Reading a nanobody interface on plant thioredoxin

The binder covers a surface of a flowering-plant thioredoxin where hydrophobic strand residues lie between charged helices and loops, including the stretch near the N terminus. It is a nanobody, with three variable loops (CDR1 to CDR3) on a framework. All structures and binding effects here are computed estimates, and none has been tested by experiment.

Target: MGANFSMVESESGPSRVVIDFSATWCGPCQFIEPTFKELSSKYTNVDFVKIDVDELEAVAQEFAVEAMPTFIFVKKGKVVDKVVGARKDELQTKIEKHRT

Starting binder: EVQLVESGGGLVQAGGSLRLFCAASGFTASSHAMAWLRQAPGKRREWVALIFRNGFTLYADSVKDRFTISRDNAKNTVSLQMNSLKPEDTAIYFCARLGAYEPKLWGQGTQVTVSS

Numbering runs sequentially along each chain, without an antibody scheme. Substitutions are always in the binder, and target residues are labelled as such. Each trial modifies the running best, initially the starting binder, and is compared with it.

Trial 1. Problem: If we swap in L50I/R53E/F56K/L98F, does the binder hold the target any differently? Solution: Yes, it is predicted to lose hold. Before, R53 hydrogen-bonds to target T44, V46 and D47, F56 and L98 cover hydrophobic patches, and L50 grazes target I51. The variant has no reliable pose. Glutamate beside target D47 may be repelled, but no substitution can be singled out.

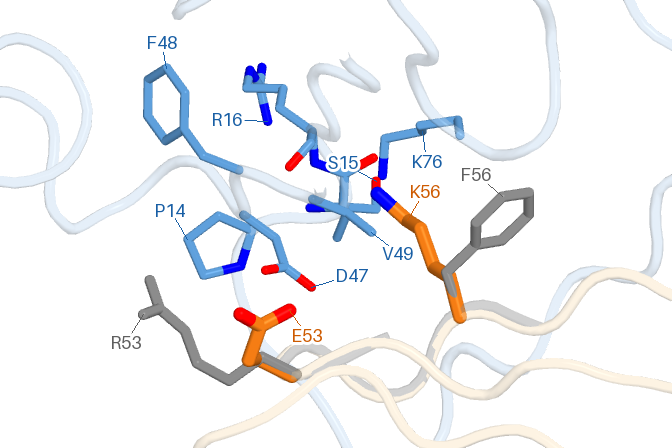
F56K and R53E, laid onto the earlier pose near target P14, D47 and K76, with old side chains gray, new ones orange and target residues blue. Only one of the repeated predictions is pictured each time, with dashes for its possible hydrogen bonds; a bond that most other predictions lack is treated as absent in the text.

Trial 2. Problem: Say we engineer F56P into CDR2. Gain, loss or no real change? Solution: No real change is predicted. Phenylalanine lies against target M7, V74 and G77, whereas proline meets target S15. Binder F52 picks up target M7, which may compensate.

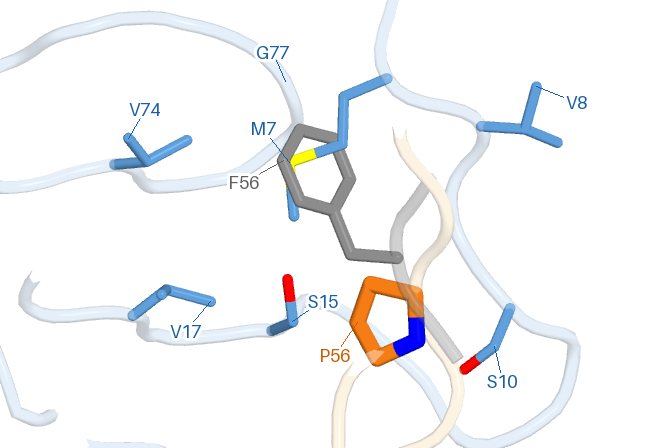
F56P with target M7, S15, V74 and G77.

Trial 3. Problem: Does L50M improve complementarity at the interface? Solution: No, predicted binding is unchanged. In CDR2, leucine only brushes target I51, and the more flexible methionine reaches target V59. This hydrophobic exchange brings no evident benefit.

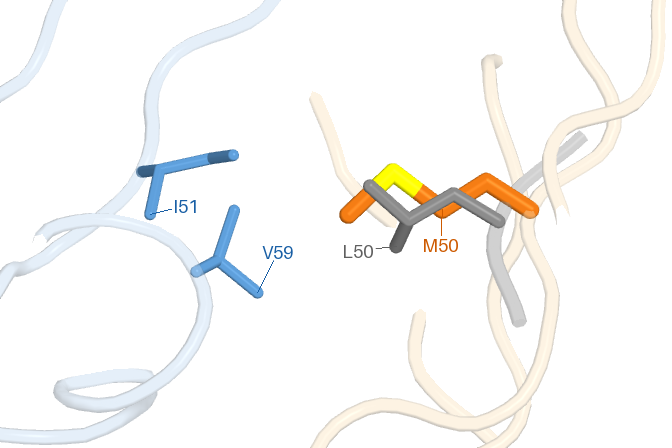
L50M with target I51 and V59.

Trial 4. Problem: With Y59Q, does the binder hold on any differently? Solution: Not really; the prediction is much as before. The CDR2 tyrosine rests on target S6. Glutamine's placement is uncertain, so the contacts cannot explain the tolerance.

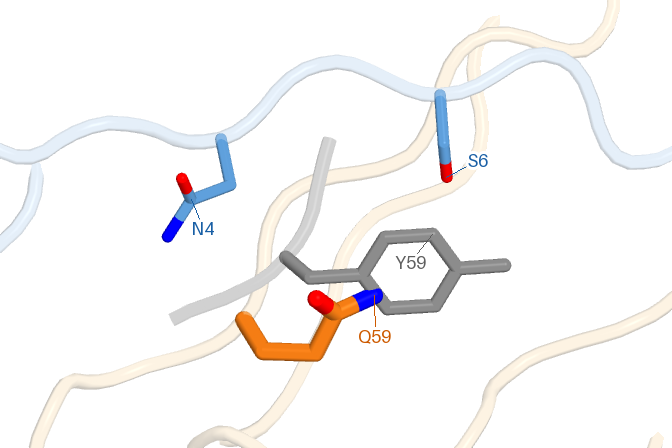
Y59Q with target N4 and S6.

Trial 5. Problem: Suppose we introduce L58I. Gain, loss or neither? Solution: Neither, by prediction. This CDR2 leucine sits against target F5 and F63. Isoleucine keeps the size and hydrophobicity suited to aromatic neighbours, though there is no dependable pose to confirm similar packing.

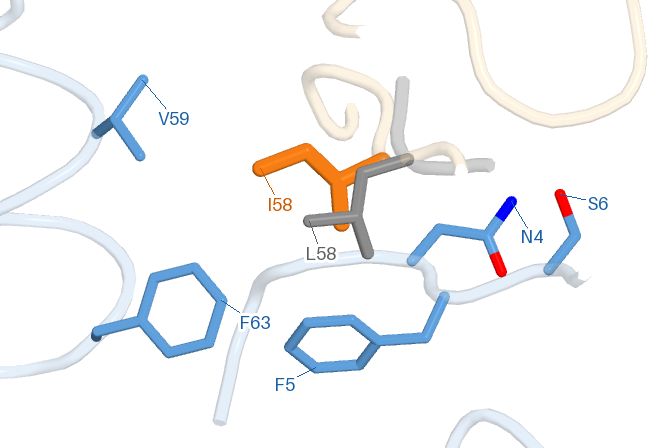
L58I with target F5, V59 and F63.

Trial 6. Problem: Does Y101F improve the fit? Solution: No, modelled binding stays about level. In CDR3, tyrosine packs against target K37, and phenylalanine adds target F36 and S40. The hydroxyl seems dispensable, and wider contact with this helix earns nothing apparent. The starting binder remains the running best.

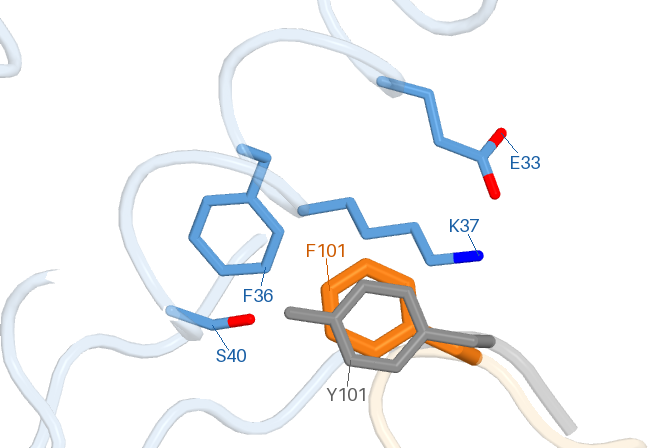
Y101F with target F36, K37 and S40.

Trial 7. Problem: If we swap in T57A/Y101T, does the hold change? Solution: Yes, it is predicted to improve, and both substitutions carry forward. In CDR2, T57 only skims target S6, M7 and V8, while A57 forms a backbone-to-backbone hydrogen bond with target S6. A smaller side chain may let the chains approach. T101 keeps the contact with target K37, and either substitution could contribute.

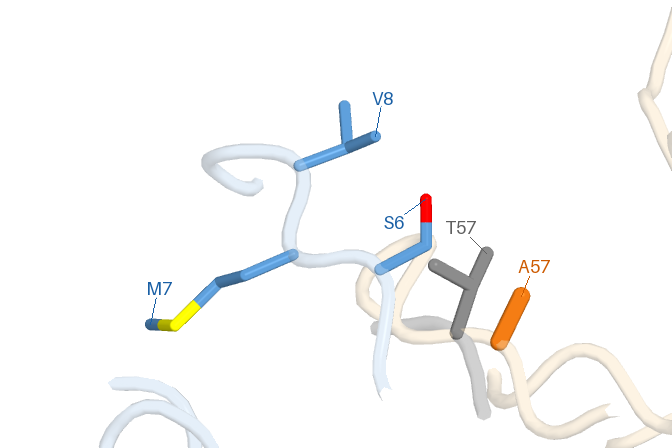
T57A with target S6, M7 and V8.

Trial 8. Problem: Say we build in R53K/G55P, both in CDR2. Gain, loss or no real change? Solution: No real change is expected. Lysine loses arginine's salt bridge to target D47 but keeps the packing and backbone hydrogen bond, so the bridge looks optional. Proline gives up only glycine's faint touch on target V8.

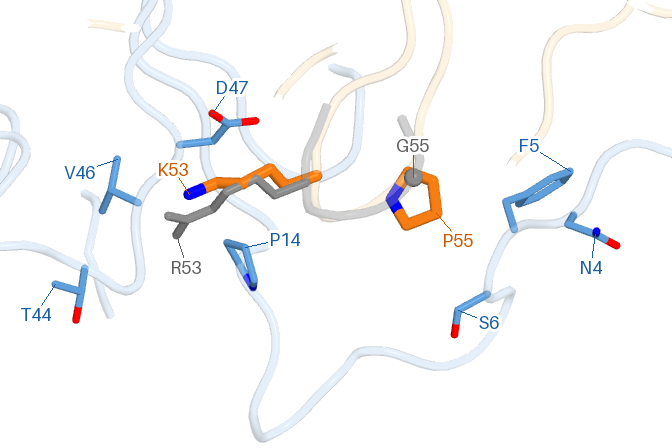
R53K and G55P with target S6, P14 and D47.

Trial 9. Problem: Does N54Q/F56S improve complementarity? Solution: No, predicted binding is about the same. In CDR2, N54 rests on target S15, while the longer glutamine hydrogen-bonds to target S10, S12 and N45. Serine trades F56's packing on target F5, M7, V74 and G77 for a hydrogen bond to target S15. Polar gains may offset the lost packing.

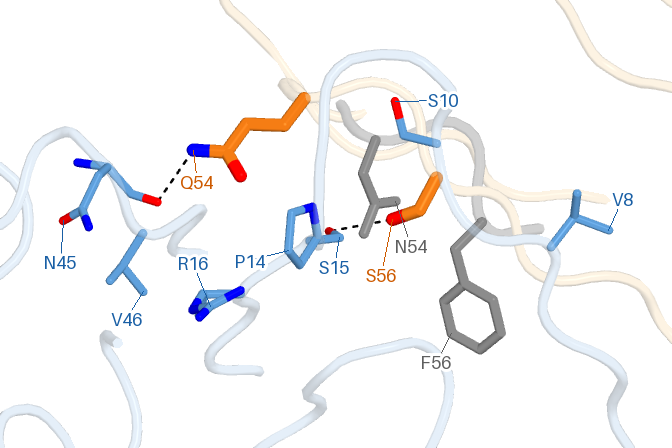
N54Q and F56S with target S10, S15 and N45.

Trial 10. Problem: With R53D/L58G, does the binder hold on any differently? Solution: Yes, it is predicted to lose much of its hold. No reliable pose emerges. Aspartate would put like charge beside R53's partner, target D47, and glycine removes the side chain covering target F5 and F63. Either could be costly.

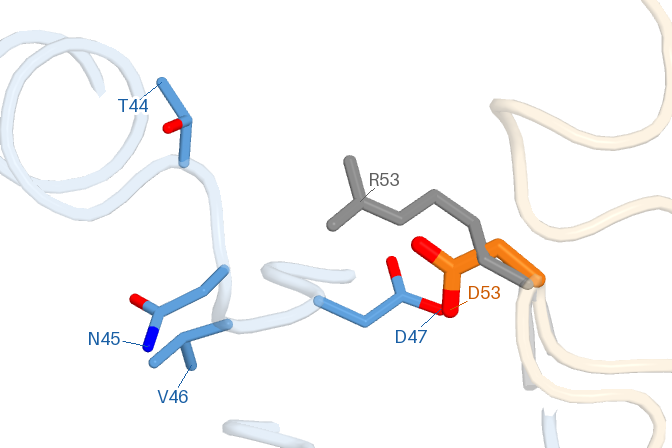
R53D, laid onto the earlier pose, with target T44, V46 and D47.

Trial 11. Problem: Suppose we introduce F52E/R53F. Gain, loss or neither? Solution: A large predicted loss, with the pose left uncertain. In CDR2, F52 covers target V17, D47 and V49, probably a poor home for a carboxylate. Phenylalanine at 53 also removes the positive charge beside target D47.

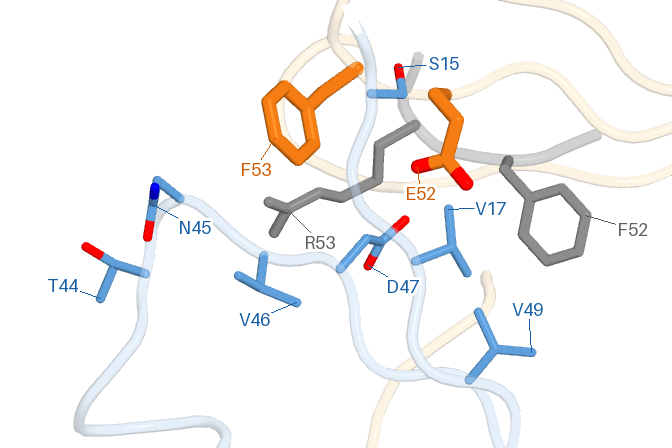
F52E and R53F with target V17, D47 and V49.

Trial 12. Problem: Does F52R/R53L improve the fit? Solution: No, predicted binding is far worse, and the binder cannot be placed with confidence. Shifting the positive charge along by one residue fails to replace the original arrangement, plausibly because the target's valines favor a nonpolar partner and its D47 a polar one.

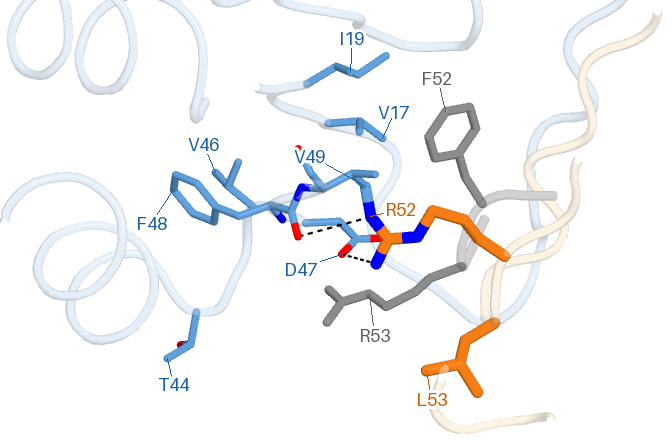
F52R and R53L with target V17, I19, D47 and V49.

Trial 13. Problem: If we swap in K104M, does the hold change? Solution: Yes, it is predicted to be far stronger, and this becomes the running best. CDR3's K104 pairs with target D52 and E55 in the starting model but has no stable partner by now. Methionine packs against target E55 and L56, suggesting that nonpolar bulk serves better than charge here. Binder T101 also gains contact with target E33 and a backbone hydrogen bond to target K50, while binder A100 leaves target F36.

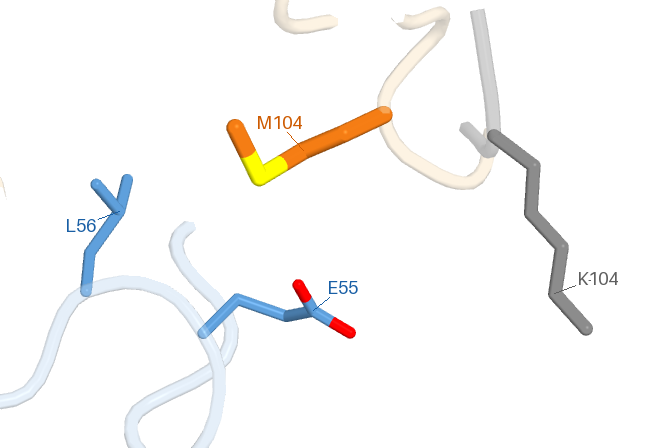
K104M with target E55 and L56, the old binder laid onto the new pose.

Trial 14. Problem: Say we engineer in F52V. Gain, loss or no real change? Solution: A predicted loss. Phenylalanine spans target V17, I19 and V49, whereas valine meets only target D47. The pose shifts, and binder A33 and W47 lose target V49 and A58, respectively, despite new hydrogen bonds from binder R53. This isolated change suggests that position 52 needs size as well as hydrophobicity.

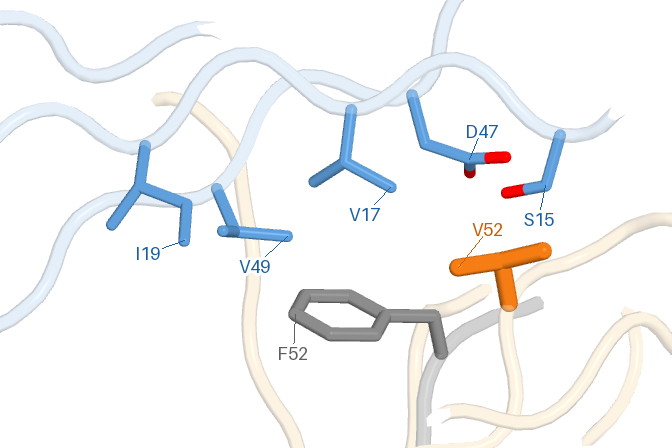
F52V with target V17, I19, D47 and V49.

Trial 15. Problem: Does T28D improve complementarity? Solution: No, computed binding is essentially unchanged. Neither threonine nor aspartate makes lasting target contact from this CDR1 position, so the added charge presumably faces solvent.

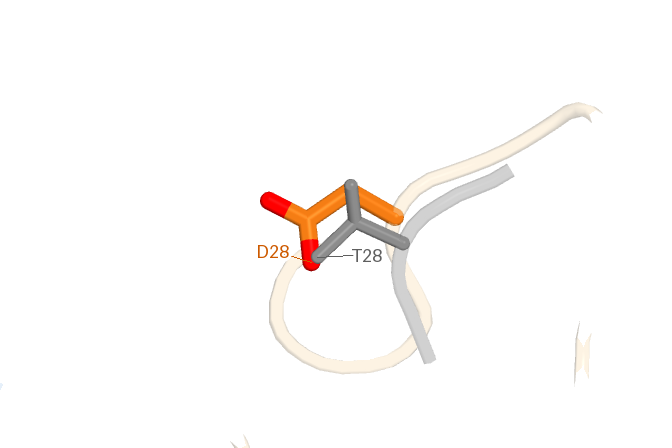
T28D, with no target residue near enough to draw.

Trial 16. Problem: With R53Q/G55S/L58Q/L98N, does the binder hold on any differently? Solution: Yes, its predicted hold is far weaker, with no trustworthy pose. Polar amides replace L58, against target F5 and F63, and CDR3's L98, against target V49 and L56. Position 53 loses its charge beside target D47, and the barely engaged G55 gains a side chain. Lost hydrophobic packing is plausible, but the causes cannot be separated.

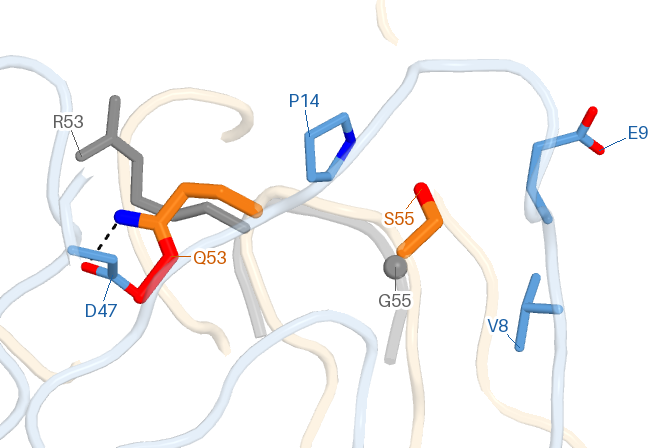
R53Q and G55S with target V8, P14 and D47.

Trial 17. Problem: Suppose we introduce G55A/L98K. Gain, loss or neither? Solution: A large predicted loss. Lysine keeps leucine's contacts with target V49 and L56, adds target I51 and hydrogen-bonds to the backbone of target K50, while binder T101 loses its bond to that residue. Alanine merely grazes target S10. Since position 55 tolerates proline in trial 8, burying lysine's charge is the likelier cause, though it is not isolated.

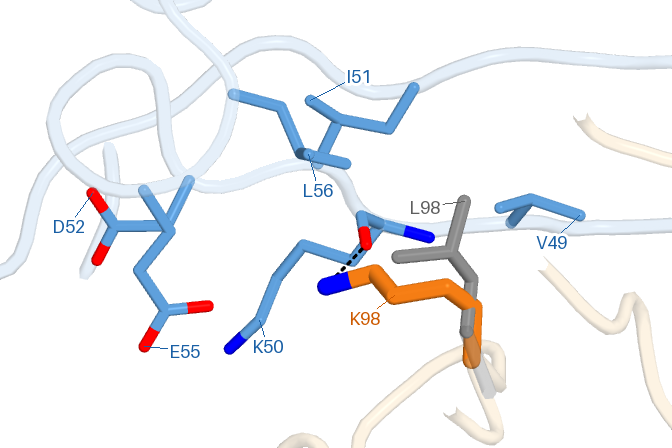
L98K with target V49, K50, I51 and L56.

Trial 18. Problem: Does T28D/A29L/S31N/F56S improve the fit? Solution: Yes, predicted binding improves, and all four carry forward. The CDR1 positions make no persistent target contact before or after. Serine gives up F56's packing on target M7, K76 and G77 and only brushes target S6 and V8. The contacts do not explain this gain.

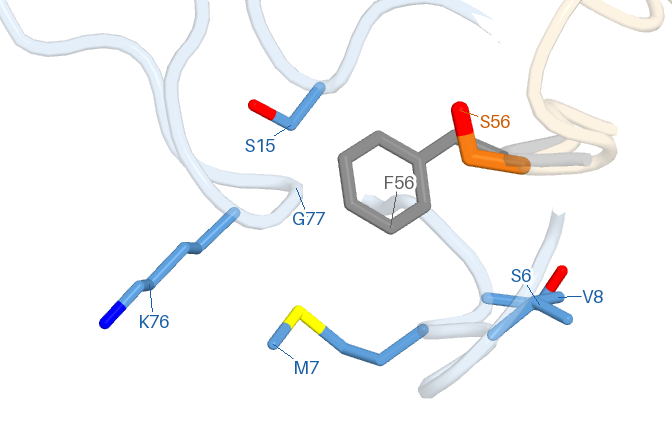
F56S with target S6, M7, V8 and K76.

The overall best combines T28D/A29L/S31N/F56S/T57A/Y101T/K104M. It has a confidently modelled interface and is predicted to bind far better than the start.

Final binder: EVQLVESGGGLVQAGGSLRLFCAASGFDLSNHAMAWLRQAPGKRREWVALIFRNGSALYADSVKDRFTISRDNAKNTVSLQMNSLKPEDTAIYFCARLGATEPMLWGQGTQVTVSS

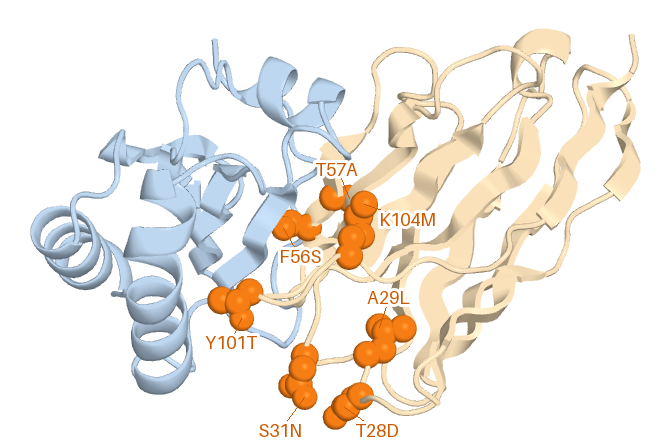
The final complex, with the target pale blue, the binder pale orange and side chains that differ from the start as orange spheres.

The predictions favor a hydrophobic core: a large ring at binder position 52 over target V17, I19 and V49, leucine at 98 against target V49 and L56, and methionine at 104 against target E55 and L56. Position 58 accepts leucine or isoleucine near target F63, and 53 accepts arginine or lysine beside target D47. Small residues at 57 and 101, favored as a pair, accompany backbone hydrogen bonds to target S6 and K50. Framework L37, W47 and R44 meet the target's L56 to V59 stretch, although no trial tests them.

Position 56 needs no aromatic ring. The predictions argue against shrinking F52 and, on evidence from combined substitutions, against charge at 52 or 98, polar residues at 58 or 98, glycine at 58, and removing or reversing the positive charge at 53.